# Mutating a nanobody against a YpoC-like protein

The target is a YpoC-like domain-containing protein from Bacillaceae.

Target sequence: MYKKVPSSFCVAPFYRDGEEVYVDEGQDFITRQLSYPFMEDITAFTKPWQVNTTEAIRELQRTFTCQKDRHLALFKEGKGKEIAHEQLVMKAFMLQSLYWLNGQRVKLTQVAHDVHTFTHAPLNAADRVLFVLHGQGDRGFVQLCSFMEDLNKLNERVDLLKKLSKRGSQL

Starting nanobody, numbered sequentially along the chain: EVQLVESGGGLVQAGGSLGLSCSASGLIFSNHYNGWYRQAPGKQREFVARISHNDSAAYADTVKGRFTISRDNAKNTVYLQMNSLKPEDTAVYYCSSLKTGRPPYWGQGTLVTVSS

The structures and effects on binding described here are computed estimates, and none has been measured.

## Mutant 1: Y33F

With Y33F in CDR1, predicted affinity rises. The tyrosine packs only against target L34, whereas phenylalanine also reaches T63, C66 and Q67. Removing the hydroxyl presumably lets the ring settle against this helical surface without burying a polar group. Binder Y37 loses its packing on target Q27, and binder L98 on target S35, but the trade is favorable and this becomes the working design.

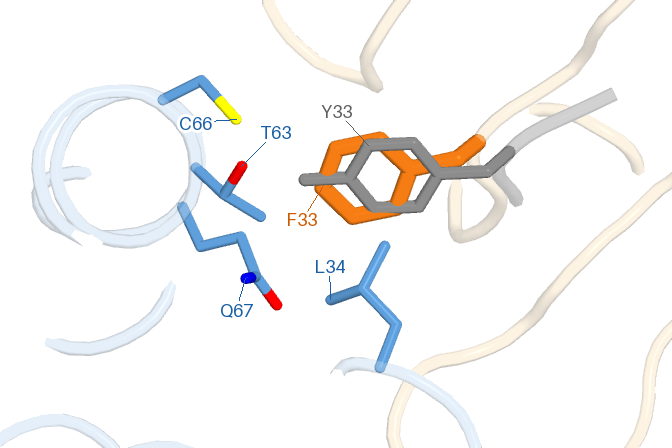
Y33F beside target L34, T63, C66 and Q67, with the old side chain gray, the new one orange and target residues blue. Dashes in these pictures mark polar contacts in a single prediction; some don't hold up in repeat predictions, and the text doesn't count them.

## Mutant 2: N31H/L98N/G101H/P103W

N31H/L98N/G101H/P103W reduces predicted binding, and the nanobody docks differently. In the working design, CDR3 lays L98 against target T31 and L34, hydrogen bonds the backbone of G101 to that of L34, and rests P103 on target Y36.

In the new pose, W103 finds a largely hydrophobic patch of target V11, F14, L108, V111, L133 and H134. N98 and H101 only graze target A12 and P13, and H31 gives up a faint contact with target R70. The tryptophan's patch seems a poor substitute for the original site, and all four mutations are dropped.

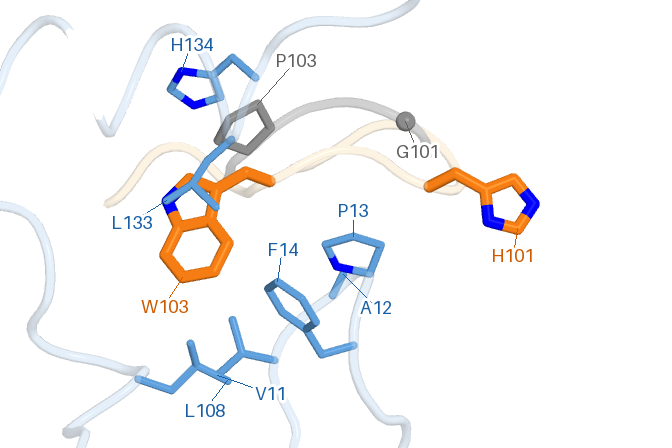
P103W and G101H, with the old binder overlaid on the new pose, near target V11, A12, P13, F14, L108, L133 and H134.

## Mutant 3: F33N

Predicted affinity falls sharply with F33N. Asparagine only brushes target L34 and Q67, and the packing on T63 and C66 is gone. A short, polar side chain probably cannot cover the surface that the ring spans. F33 stays.

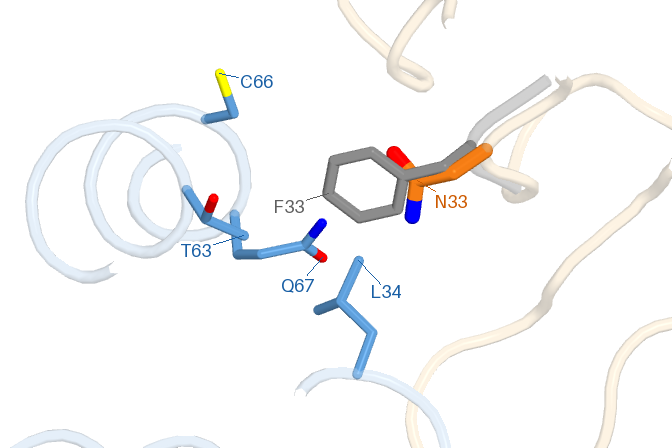
F33N with target L34, T63, C66 and Q67.

## Mutant 4: N31D/H53P

The pair N31D/H53P improves predicted binding. In CDR1, N31 barely reaches target R70, while D31 packs against it, bringing a negative charge near a positive one. In CDR2, H53 packs on target Q67, but the proline makes only a glancing contact with C66. Proline might help by restricting the loop's shape, although the two effects cannot be separated here. Both mutations enter the working design.

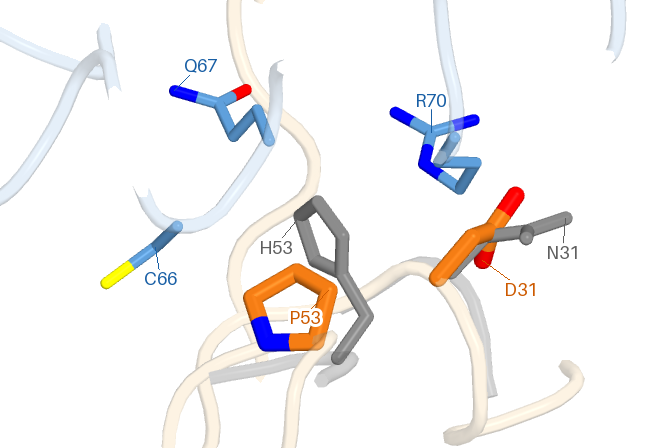
H53P and N31D near target C66, Q67 and R70.

## Mutant 5: S30G

S30G leaves predicted binding unchanged. Neither serine nor glycine at this CDR1 position holds a contact with the target. Neighboring D31 now lies near the like charge of target E86, at no evident net cost. The working design keeps S30.

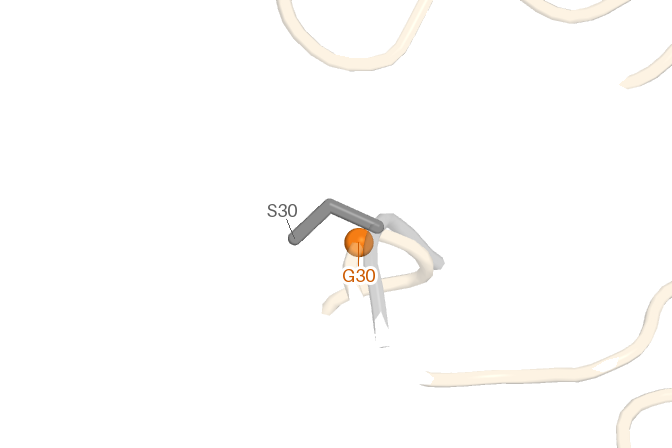
S30G, with no target residue close enough to draw.

## Mutant 6: A57T

Predicted affinity holds steady with A57T. This CDR2 residue has no stable target contact before or after, so the added hydroxyl and methyl presumably have nothing to engage. The mutation is not retained.

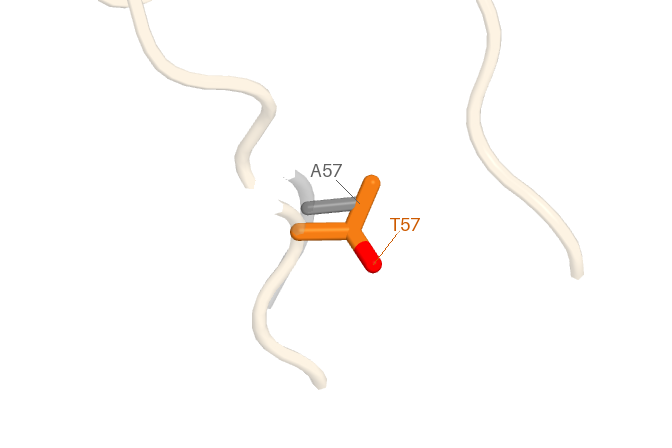
A57T, with no target residue within drawing range.

## Mutant 7: F33L/N54D/K99R/T100I

For F33L/N54D/K99R/T100I, predicted affinity is much lower. Leucine at 33 keeps target L34 but loses T63, C66 and Q67. In CDR3, I100 retains the threonine's packing on target L34, E86 and V89 and adds M90, but it can only pack against Q67, where the threonine made a hydrogen bond.

R99 turns the lysine's packing on target E86 into a salt bridge and hydrogen bonds to the backbone of target E82. D54 touches target C66 as N54 did, while binder S52 loses that contact. The missing ring and hydroxyl are plausible causes of the drop, though neither is isolated. The set is discarded.

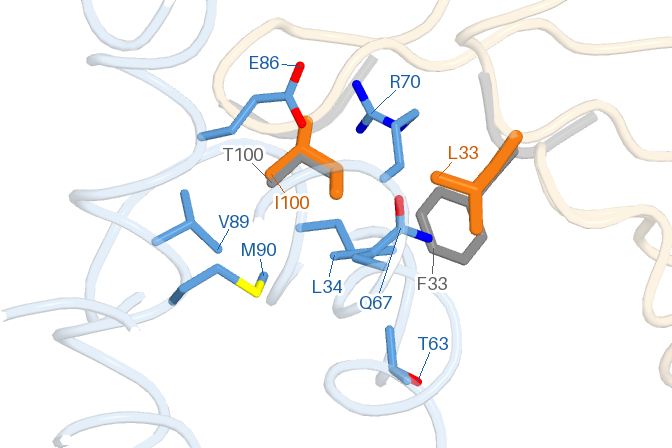
T100I and F33L among target L34, T63, Q67, R70, E86, V89 and M90.

## Mutant 8: R50S/K99M/T100N/R102I

R50S/K99M/T100N/R102I greatly reduces predicted binding, and the nanobody can no longer be placed reliably on the target. In the working design, R50 in CDR2 forms a salt bridge with target D28 and packs on I30. K99 lies against target E86, and T100 combines its packing with the hydrogen bond to Q67. R102 packs on and hydrogen bonds to target H85, while its backbone pairs with that of S35.

Removing three positive charges and altering T100 probably disturbs too many anchors at once. The working design stands.

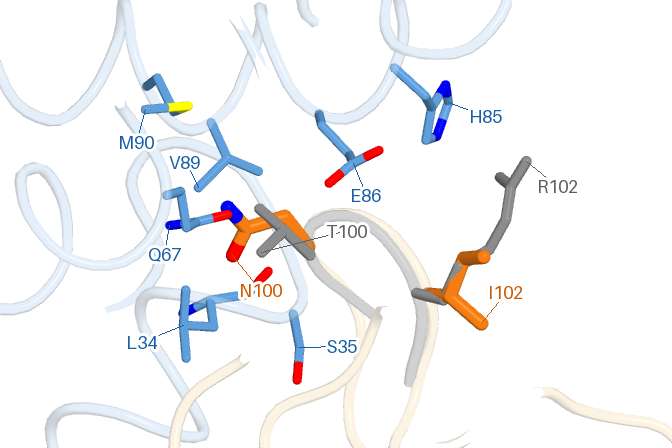
T100N and R102I, with the mutant overlaid on the earlier pose, near target L34, S35, Q67, H85, E86, V89 and M90.

## Mutant 9: H32R/S52A/N54D/A58S

Predicted affinity is higher with H32R/S52A/N54D/A58S. Positions 32 in CDR1 and 58 in CDR2 make no lasting target contact in either form, and A52 and D54 pack on target C66 just as their predecessors do. Elsewhere, binder R50 gains a hydrogen bond to target T31, while binder K99 comes near the like charge of target R70.

The mutated residues' own contacts do not explain the gain, which may reflect a small adjustment in how the loops sit. All four are carried forward.

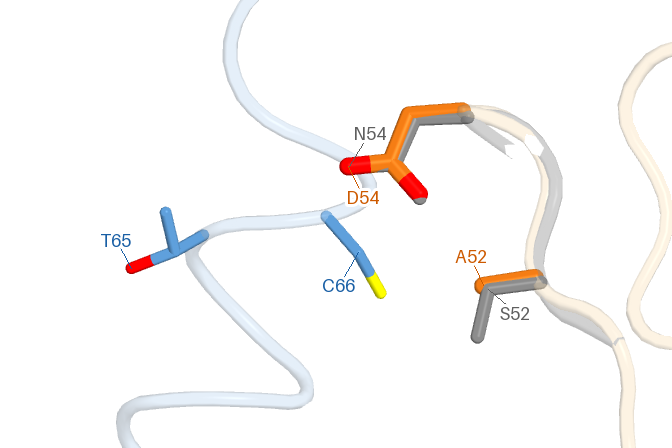
N54D and S52A beside target T65 and C66.

## Mutant 10: A52M

A52M makes no appreciable difference to predicted binding. Methionine packs on target C66 as alanine does. Binder P53 now packs there too, but framework F47 loses its contact with target D28. There appears to be room for a longer side chain but no net reward, so A52 remains.

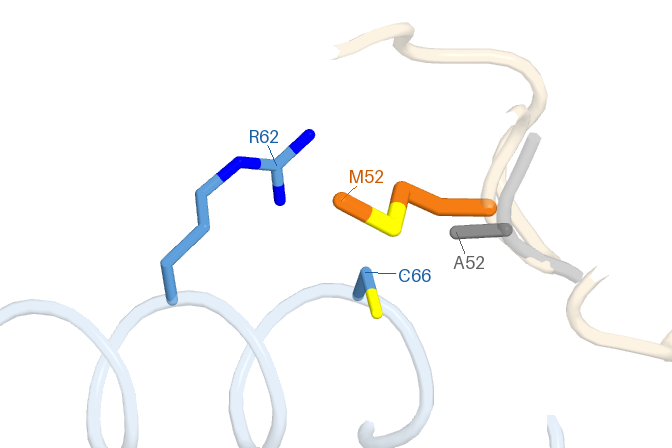
A52M near target R62 and C66.

## Mutant 11: D31S

With D31S, predicted affinity is essentially the same. In the working design, D31 both packs on target R70 and forms a salt bridge with it, whereas serine keeps only the packing. The charge pair seems to contribute little, perhaps because water competes for both partners. D31 is kept.

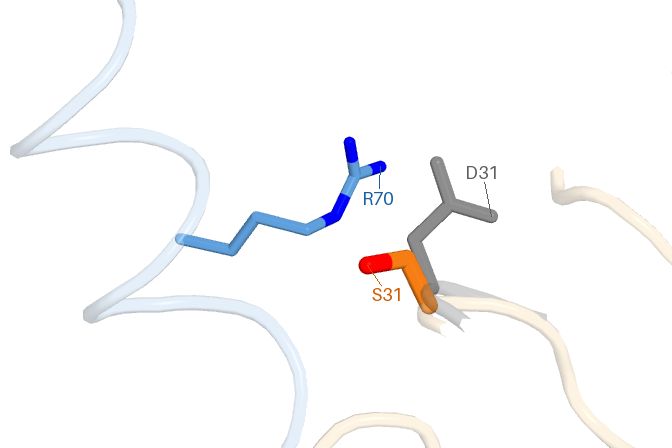
D31S next to target R70.

## Mutant 12: F33L/R50L/R102I/P104N

F33L/R50L/R102I/P104N sends predicted affinity steeply down and leaves no dependable pose. It removes the ring spanning target L34, T63, C66 and Q67, the arginine that engages target D28, I30 and T31, and the arginine bonded to target H85. Leucine and isoleucine cannot reproduce those polar interactions.

Binder P104 only skims target Q27, T31 and S35, though replacing it could loosen CDR3. No single mutation can be blamed, and none is adopted.

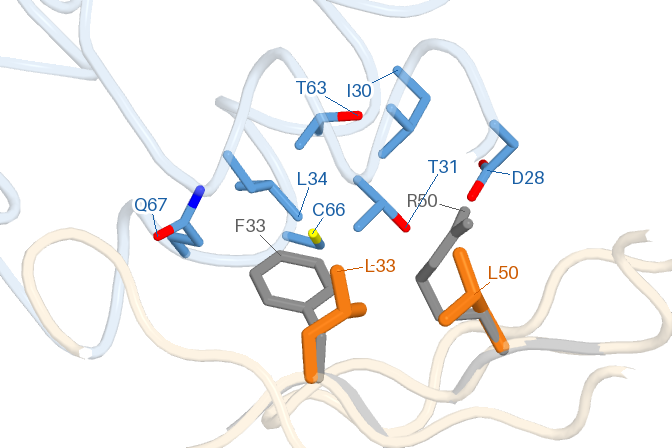
F33L and R50L, with the mutant overlaid on the earlier pose, near target D28, I30, T31, L34, T63, C66 and Q67.

## Mutant 13: L98R

On its own, L98R lowers predicted affinity. Leucine packs on target T31 and L34. Arginine keeps L34 but trades T31 for packing and a hydrogen bond with S35.

The damage extends to other binder residues: Y37 loses its hydrogen bond to target D28, R102 its backbone bond to target S35, and P103 its packing on target Y36. The long, charged side chain probably nudges CDR3 and the adjacent framework out of position, costing more than one new bond repays. L98 stays.

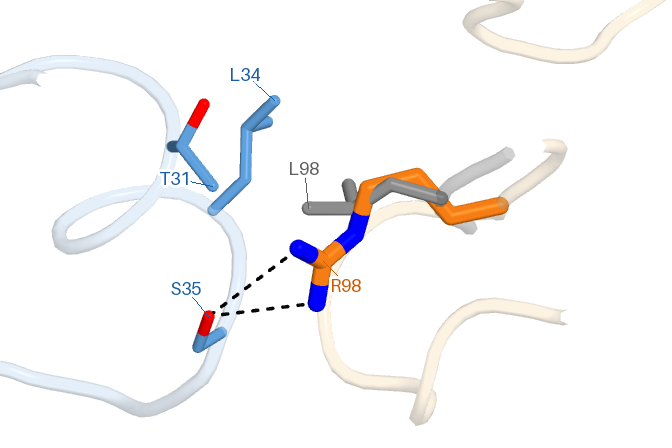
L98R against target T31, L34 and S35.

## Mutant 14: R50V/K99Y

Predicted binding is strongly reduced by R50V/K99Y. Valine holds none of the arginine's contacts with target D28, I30 and T31, and binder F47 also slips off D28. Locally, Y99 looks attractive: it removes a positive charge near target R70, and packs on and hydrogen bonds to both R70 and E86. Losing R50 is therefore the likelier cause, although neither mutation is tested alone. The pair is rejected.

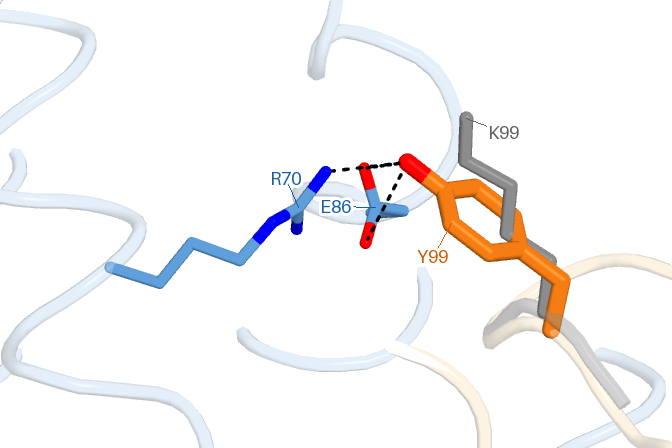
K99Y with target R70 and E86.

## Mutant 15: D31N

Restoring the starting residue with D31N leaves predicted affinity about level. Asparagine packs on target R70 without the salt bridge, as serine does. This again suggests that the charge is dispensable in this background, and hints that H53P may have mattered in mutant 4. The working design keeps D31.

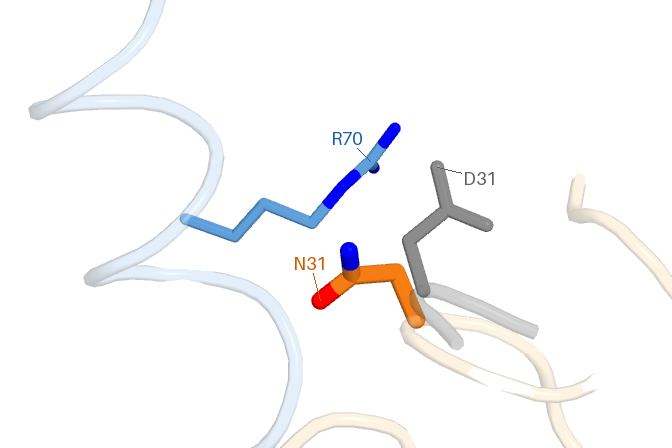
D31N beside target R70.

## The final design and what the target favors

The best design is mutant 9, which carries N31D/H32R/Y33F/S52A/H53P/N54D/A58S relative to the start. Its predicted affinity is far higher than that of the starting nanobody, and its interface is modelled with confidence.

Final sequence: EVQLVESGGGLVQAGGSLGLSCSASGLIFSDRFNGWYRQAPGKQREFVARIAPDDSASYADTVKGRFTISRDNAKNTVYLQMNSLKPEDTAVYYCSSLKTGRPPYWGQGTLVTVSS

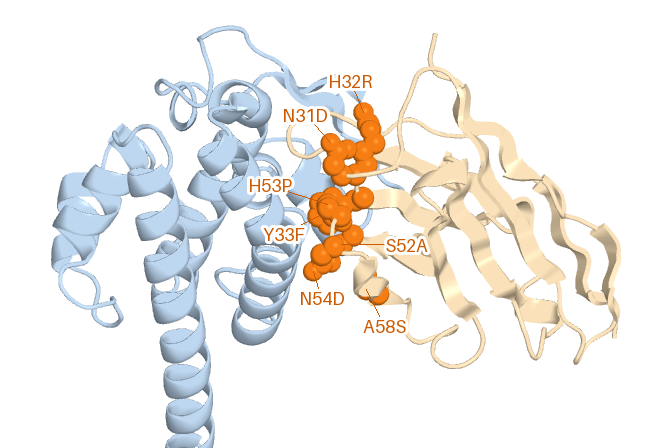
The whole final complex, with the target pale blue, the binder pale orange and side chains that differ from the start as orange spheres.

The predictions favor phenylalanine at binder position 33, spanning target L34, T63, C66 and Q67. Tyrosine does less well and asparagine far worse, while leucine appears only in poorly performing combinations. They also favor arginine at 50, paired with target D28 and hydrogen bonded to T31. Every mutant lacking it drops sharply, though each carries other changes. Framework Y37, R45 and F47 support this side through target D24, D28 and T31, but are never varied.

In CDR3, the preferred arrangement has hydrophobic L98 on target T31 and L34, and the small, hydroxyl-bearing T100 packed on L34, E86 and V89 and bonded to Q67. Binder G101 and R102 make backbone bonds to target L34 and S35, with the arginine side chain on H85 and binder P103 on Y36. Of these CDR3 positions, only 98 is tested alone.

Binder positions 30, 31, 52 and 57 tolerate the single substitutions tried, with no predicted gain. The predictions argue against shrinking the ring at 33, placing a long charged residue at 98, or giving up the arginines at 50 and 102, and new contacts rarely seem to repay the loss of these central ones.